# Side-chain swaps in a minibinder against a DUF1484 family protein

The starting design was a helical minibinder of 91 residues, and it had no well-defined position on its target, a DUF1484 family protein from Hyphomicrobiales. All structures and binding outcomes here were computed by a structure prediction model; none was measured experimentally.

Target sequence, possibly one domain of the protein: MHTQEFEDHLNSIDHSNGEIEDILDVLIVIRQEAEPEQSRALNGACVTLLYLARERLRNAGAKLDELRAAA

Starting binder: MKKEEKKKLIKKIRKIGIDFVAAIGNAQGKEEAEEIEKEAEKKFEELKDDEDVKEAKKKVKKVIESYIKNGEPSPKDMAELAEYLLELAKQ

Predicted starting complex, target first:
């Protein structure tokens, strides 16, 4: 029971980390490949993507806190 | 297709793809995401029939499908699209 919940939390953290890496890869590509005329639209998208990554990071941190409290 | 012509096609694909990424990153809901998809499809249909155009359309569609399902674009699907656009640049 606790073992399955523990593994589910680890998998959730792993998934969040993977999503953060994916978001960072998108940001790298758009900054490498953007033309000057795309910059304004990309600024907004970059900020949104950064918020999404921070949300994933915070979610992973919360899952870690739950695991430490249950241990 | 001539080498010069293919290079121009690849640049167009990449521009459409990066514009799509920017637009979907700013999208506020399913209805806006669907409008963004229609605009991207319209631009792709103006291009010559080509395997790279078909693959780009497929990856754009996956991003939209995840957005409609989850209310936000899947980071994995976005990363796969971005990686594909980068690989095209290496040709």
């Amino acid at each position: 029971m606790h073992t399955q919940e523990f593994e589910d939390h680890l998998n959730s953290i792993d998934h969040s980390n993977g999503e953060i890496e994916d978001i960072l890869d998108v940001l790298i590509v758009i900054r490498q490949e953007a033309e000057p005329e795309q910059s304004r639209a990309l600024n907004g998208a970059c900020v949104t993507l950064l918020y999404l990554a921070r949300e994933r990071l915070r979610n992973a941190g919360a899952k870690l806190d739950e695991l430490r409290a249950a241990a | 297709m001539k080498k010069e012509e293919k290079k121009k096609l690849i640049k167009k694909i990449r521009k459409i793809g990066i514009d799509f990424v920017a637009a979907i990153g700013n999208a506020q809901g399913k209805e806006e995401a669907e409008e963004i998809e229609k605009e991207a499809e319209k631009k792709f249909e103006e291009l010559k029939d080509d395997e790279d155009v078909k693959e780009a359309k497929k990856k754009v569609k996956k991003v939209i499908e995840s957005y409609i399902k989850n209310g936000e674009p899947s980071p994995k699907d976005m990363a796969e699209l971005a990686e594909y656009l980068l690989e095209l640049a290496k040709q």

Each round was built on and compared with the baseline, meaning the best design up to that point.

## Round 1: K15E, V21L, L85F, A89V

Together, K15E, V21L, L85F and A89V were predicted to be damaging. They reversed a charge on binder helix 1 and enlarged hydrophobic side chains on helices 1 and 4. Neither design had a reliable placement, so contacts could not explain the result. The start remained the baseline.

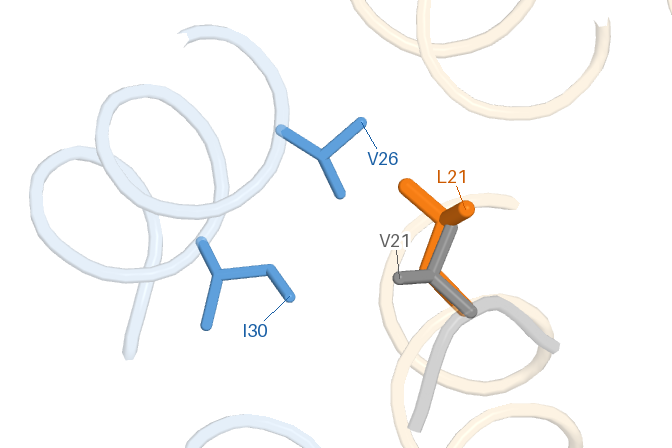
V21L near target Val26 and Ile30, with the old side chain in gray, the new one in orange and target residues in blue. Only one of the repeated predictions is pictured each time, with dashes for its possible hydrogen bonds; the discussion ignores those that don't recur across predictions.

## Round 2: V21E

Predicted binding was weaker with V21E, and the swap was dropped. Glutamate is costly to bury where a hydrophobic side chain would fit, but with neither design settled on the target, that explanation was only a guess.

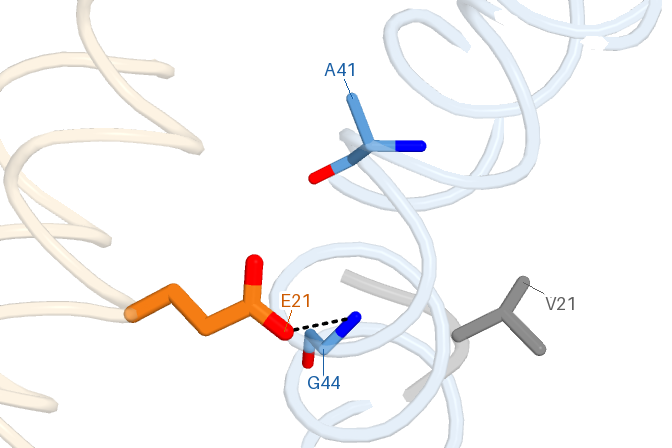
V21E with target Ala41 and Gly44, the old binder superimposed on the new pose.

## Round 3: D19H

D19H was predicted to be highly advantageous and became the baseline. The binder now took up a defined position, although His19 on helix 1 only grazed target Gln38. So light a contact hardly explained the gain. Removing a negative charge may have helped the binder approach a target surface rich in aspartate and glutamate.

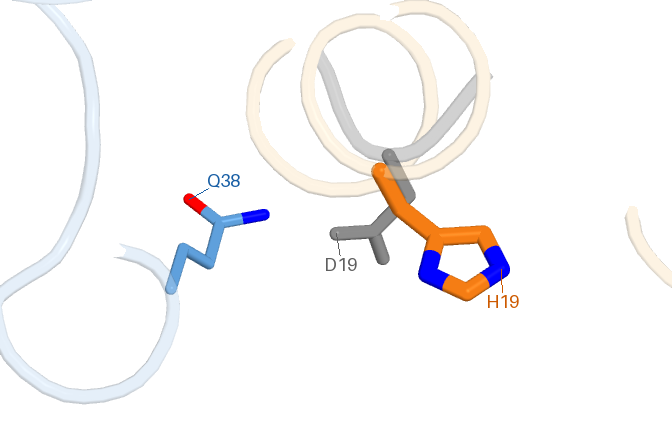
D19H beside target Gln38.

## Round 4: A22I

A22I strengthened predicted binding and was carried forward. On binder helix 1, Ala22 had rested against target Ala41 and Leu42; isoleucine kept both and also reached target Ile30. The larger side chain probably filled this hydrophobic patch better. The gain came despite losses nearby: binder Lys15 gave up a salt bridge to target Glu37 and a backbone hydrogen bond to Gln38, and binder Ile18 left target Ala34.

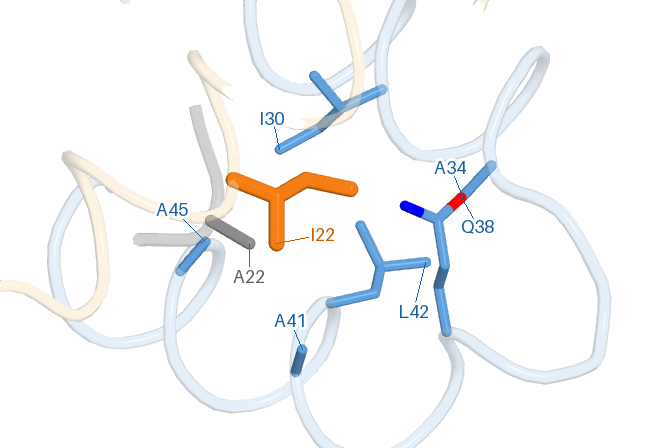
A22I among target Ile30, Ala41, Leu42 and Ala45.

## Round 5: R14Y, K15M, I18Y, M78N

Combining R14Y, K15M, I18Y and M78N made predicted binding much weaker, so the baseline stood. Binder Arg14 had formed a salt bridge with target Glu33, while binder Lys15 and Ile18 had lain against target Glu35 and Glu33, respectively. On helix 4, Met78 had covered target Val26 and Leu49.

The variant had no dependable placement. Losing positive charges beside glutamates could have hurt, as could putting polar asparagine on a hydrophobic patch, but the effects could not be separated.

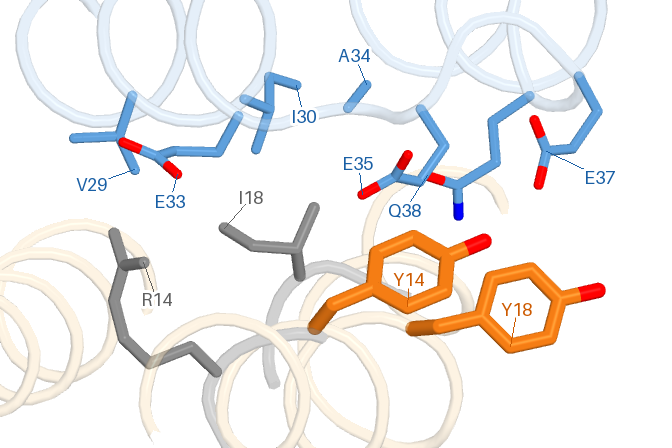
I18Y and R14Y overlaid on the earlier pose, near target Glu33, Ala34 and Glu35.

## Round 6: I22V, G25Y, N26W, A82W

The set I22V, G25Y, N26W and A82W was predicted to be severely damaging and was discarded. In the baseline, binder Gly25 made a backbone hydrogen bond to target Thr48. Binder Asn26 hydrogen-bonded to the target backbone at Ala41 and Ala45 and lay against Gly44, while Ala82 on helix 4 met target Val29.

No clear binding arrangement survived. Three aromatic rings may have been too much for these close approaches, and valine also shortened the hydrophobic side chain at position 22.

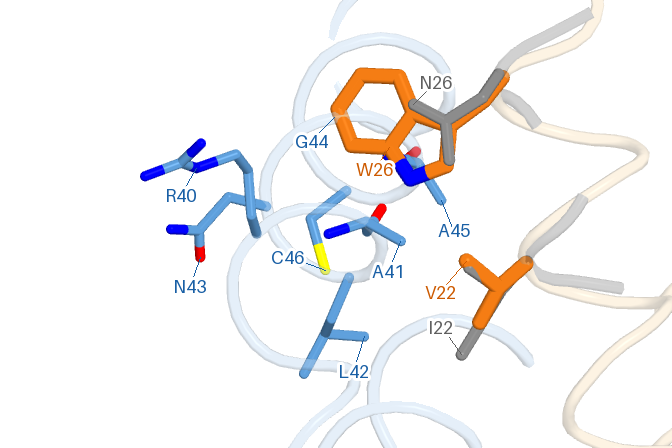
I22V and N26W overlaid on the earlier pose, along target Arg40 to Cys46.

## Round 7: R14D, H19L, I22L, N26W

Predicted binding fell sharply with R14D, H19L, I22L and N26W, and none was kept. The binder could no longer be placed reliably. Aspartate put a like charge where Arg14 had paired with target Glu33, and tryptophan removed the Asn26 amide suited to bonding with the target backbone. Either was a plausible cause, though the leucines, near target Gln38 and Leu42, could not be cleared.

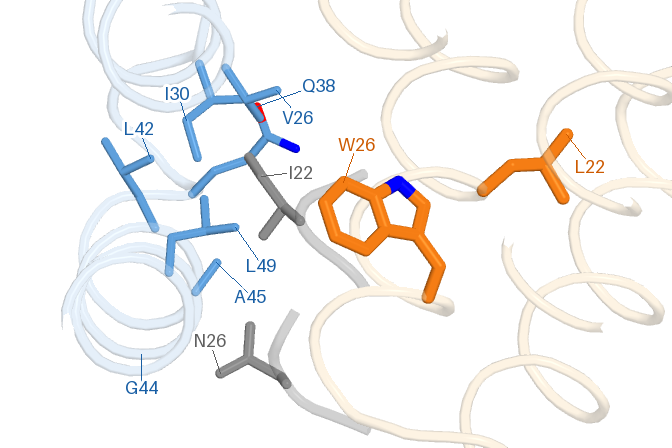
I22L and N26W on the earlier pose, with target Ile30, Leu42, Gly44 and Ala45.

## Round 8: P75K

On its own, P75K was predicted to be very damaging, leaving the baseline unchanged. Pro75, on binder helix 4, had nestled against target Glu19 and Ile23; the lysine variant found no settled position. Nearby acidic residues were evidently not enough to favor lysine, suggesting that proline's compact, rigid ring mattered more than charge.

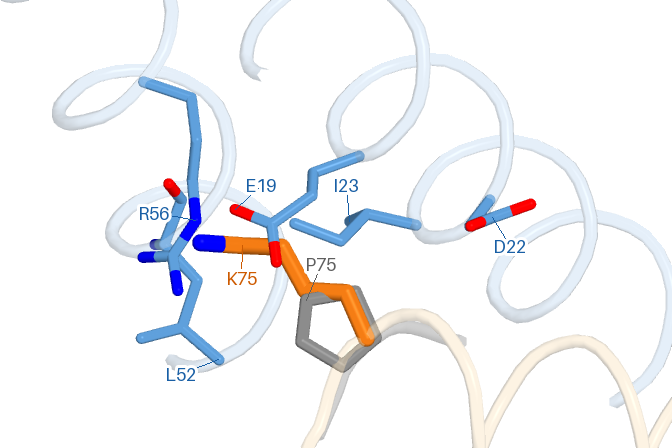
P75K overlaid on the earlier pose, near target Glu19, Asp22 and Ile23.

## Round 9: R14L, I22A, A27I, K48D

R14L, I22A, A27I and K48D gave far weaker predicted binding and were set aside. The variant, which lacked a clear placement, gave up the arginine that paired with target Glu33 and undid round 4's reach to target Ile30. Binder loop residues Ala27 and Lys48 had made no consistent target contact, so the helix 1 swaps were the likelier causes.

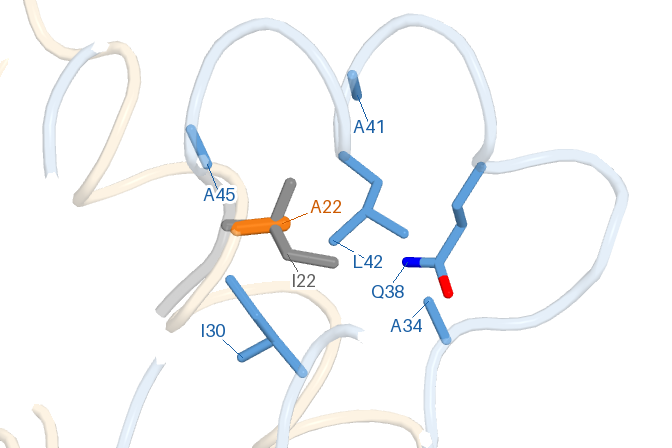
I22A on the earlier pose, facing target Ile30, Ala41 and Leu42.

## Round 10: P75Y

P75Y was predicted to be strongly damaging and was not retained. The binder stayed docked, with tyrosine keeping target Ile23 but trading Glu19 for Leu52. Binder Gly25 lost its backbone hydrogen bond to target Thr48, and binder Glu72 moved away from target Leu52 and the like-charged Glu55.

New contacts from binder Asn26 to target Ala45 and binder Leu86 to target Glu33 did not compensate. The larger ring seemed to shift how the whole binder sat.

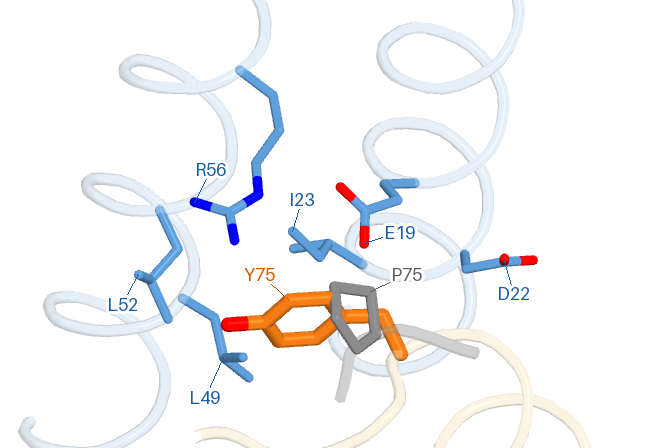
P75Y among target Glu19, Ile23 and Leu52.

## Round 11: K15R, I18V, P75L, A82L

With K15R, I18V, P75L and A82L, predicted binding was much weaker, and the baseline held. No trustworthy arrangement emerged. The helix 1 swaps, beside target Glu35 and Glu33, were chemically conservative. That cast more suspicion on the leucines, which replaced compact residues facing target Ile23 and Val29, although this round isolated neither.

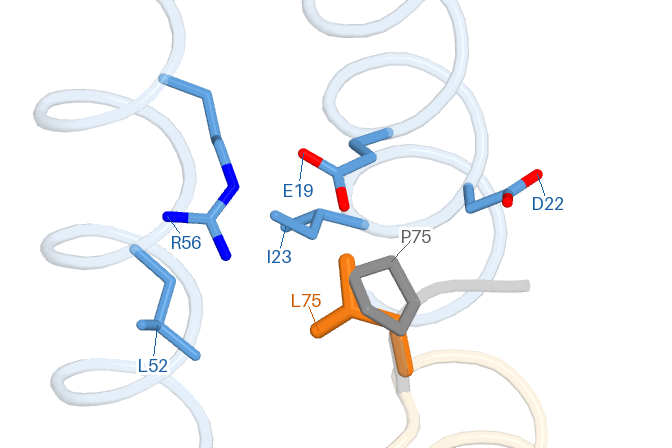
P75L with target Glu19, Asp22 and Ile23.

## Round 12: A82L

A82L alone was predicted to be severely damaging and was rejected. Binder Ala82 had fitted against target Val29, whereas the leucine variant had no defined position. Even opposite a hydrophobic partner, extra bulk can hold two helices apart, and there was probably little room beyond alanine's methyl group.

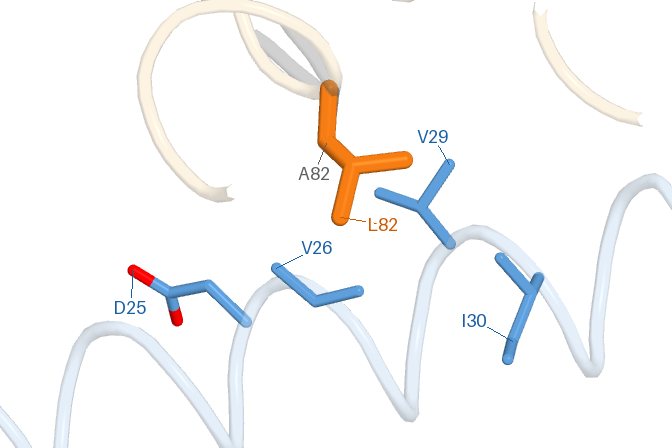
A82L overlaid on the earlier pose, beside target Asp25, Val26, Val29 and Ile30.

## Round 13: P75W

P75W greatly weakened predicted binding, so proline stayed. Tryptophan touched target Ile23, Leu49 and Leu52 but left Glu19. As with tyrosine, binder Asn26 gained target Ala45, while the links from binder Gly25 to target Thr48 and binder Glu72 to target Leu52 disappeared. Glu72 also exchanged one like-charged target neighbor, Glu55, for another, Glu19. More local hydrophobic contact apparently came at the expense of the wider fit.

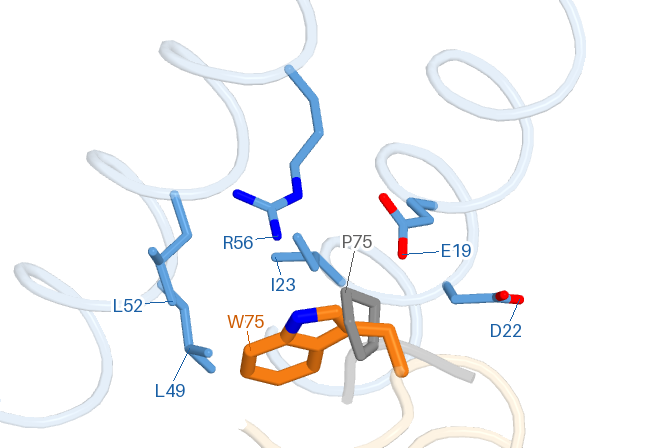
P75W among target Ile23, Leu49 and Leu52.

## Round 14: K15N, N26F, P75I, K76T

The combination of K15N, N26F, P75I and K76T was predicted to be highly damaging and went no further. Its placement was uncertain. It removed lysines near target Glu35 and Asp22, the amide that bonded to the target backbone, and the proline against target Ile23. Any of these could have contributed.

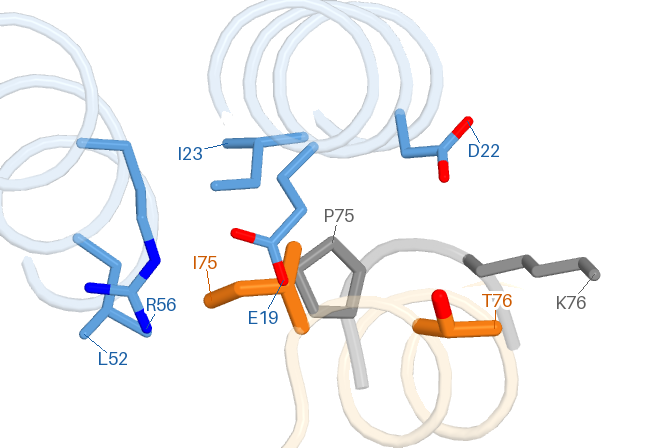
P75I and K76T near target Glu19, Asp22 and Ile23.

## Round 15: A82I

Predicted binding was far weaker with A82I, and alanine was retained. As with leucine, enlarging the side chain facing target Val29 left the binder without a convincing position. Two differently branched side chains behaving alike pointed to size as the likely problem.

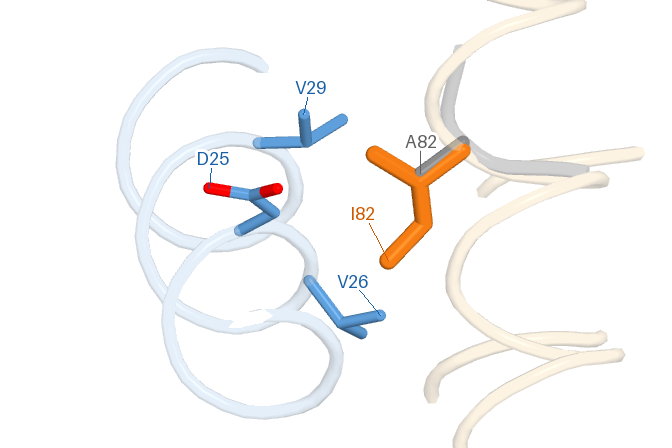
A82I on the earlier pose, with target Asp25, Val26 and Val29.

## Round 16: I22L, N26W, P73F, A82I

I22L, N26W, P73F and A82I were jointly predicted to be very damaging, and the baseline stayed. The variant had no reliable fit, which A82I alone had been enough to cause. That obscured any effects of the helix 1 swaps near target Ala41, or of replacing binder loop residue Pro73, which had leaned on target Leu52.

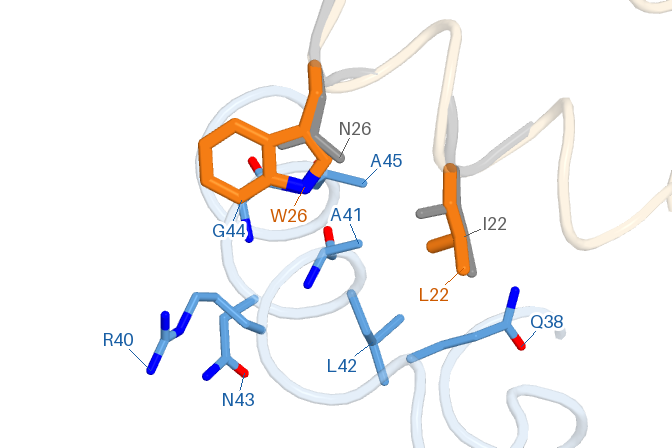
I22L and N26W overlaid on the earlier pose, near target Ala41, Leu42, Gly44 and Ala45.

## Round 17: V21L, G25L, A79K, L86K

Together, V21L, G25L, A79K and L86K were predicted to be advantageous, and all four entered the baseline. On helix 1, Leu21 kept valine's contact with target Ile30. Binder Leu25 preserved the backbone hydrogen bond to target Thr48 and added packing against Ala45, Thr48 and Leu49, which glycine had no side chain to supply.

On helix 4, Ala79 had simply touched target Asp22; lysine lay along both Asp22 and Asp25 and formed salt bridges with them. Binder Lys86 only brushed target Val29, where leucine had made fuller contact, and binder Pro73 lost target Leu52. The added packing and charge pairing plausibly outweighed these losses, but no swap was tested alone.

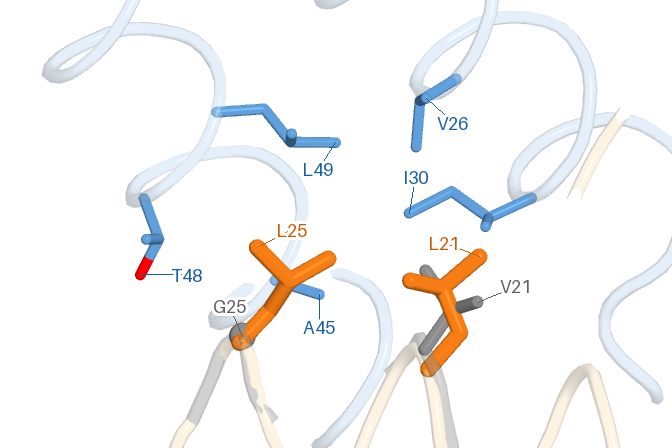
G25L and V21L with target Val26, Ile30, Ala45, Thr48 and Leu49.

## Round 18: R14N

R14N was predicted to be tolerated, with essentially no change, so the baseline kept arginine. The salt bridge to target Glu33 gave way to a glancing contact. That bridge therefore seemed dispensable in this design, a reason not to blame rounds 5, 7 and 9 on its loss alone.

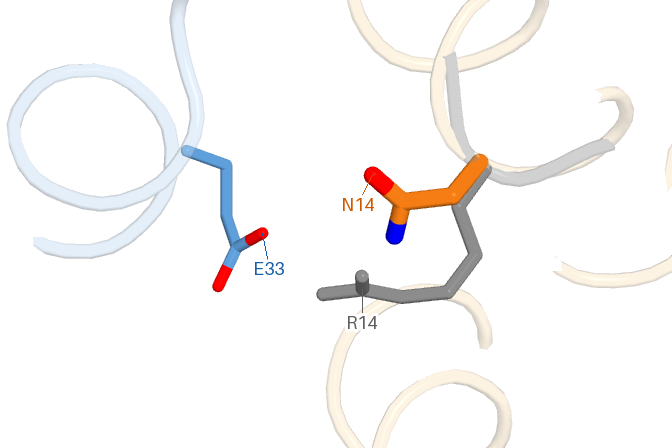
R14N beside target Glu33.

## The best design and what the target favors

The best design carried D19H, V21L, A22I, G25L, A79K and L86K. Its predicted binding was far stronger than the start's, with a confidently modelled interface.

Final sequence: MKKEEKKKLIKKIRKIGIHFLIAILNAQGKEEAEEIEKEAEKKFEELKDDEDVKEAKKKVKKVIESYIKNGEPSPKDMKELAEYLKELAKQ

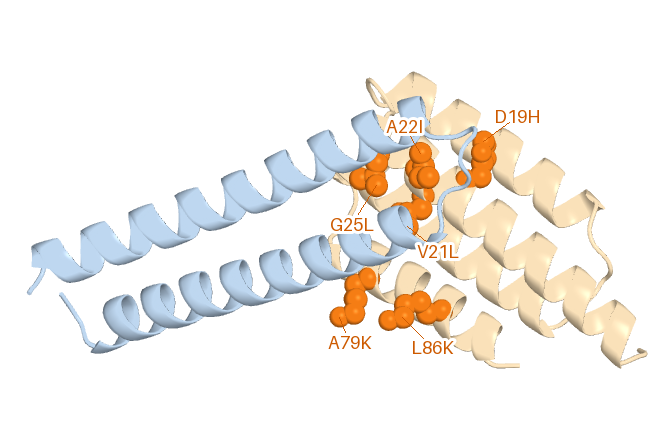
The whole final complex, with the target in pale blue, the binder in pale orange and side chains that differ from the start as orange spheres.

The predictions favored a hydrophobic center built from binder helices 1 and 4. Leu21 met target Ile30; Ile22 met target Ala41, Leu42 and Ala45; Leu25 met target Ala45, Thr48 and Leu49; and Met78 met target Val26 and Leu49. Of these choices, only isoleucine over alanine at position 22 was shown to help by a single swap.

Around that center, the favored design paired binder Lys79 with target Asp22 and Asp25, Lys15 with target Glu35, and Glu72 with target Arg56. Binder position 14 accepted arginine or asparagine, while position 19 strongly preferred histidine to aspartate.

Elsewhere the predictions favored compact binder residues: proline at 75, alanine at 82 and probably the hydrogen-bonding asparagine at 26, which was only replaced in combinations. They argued against acidic side chains at 19 and 21, lysine or large aromatics at 75, and leucine or isoleucine at 82.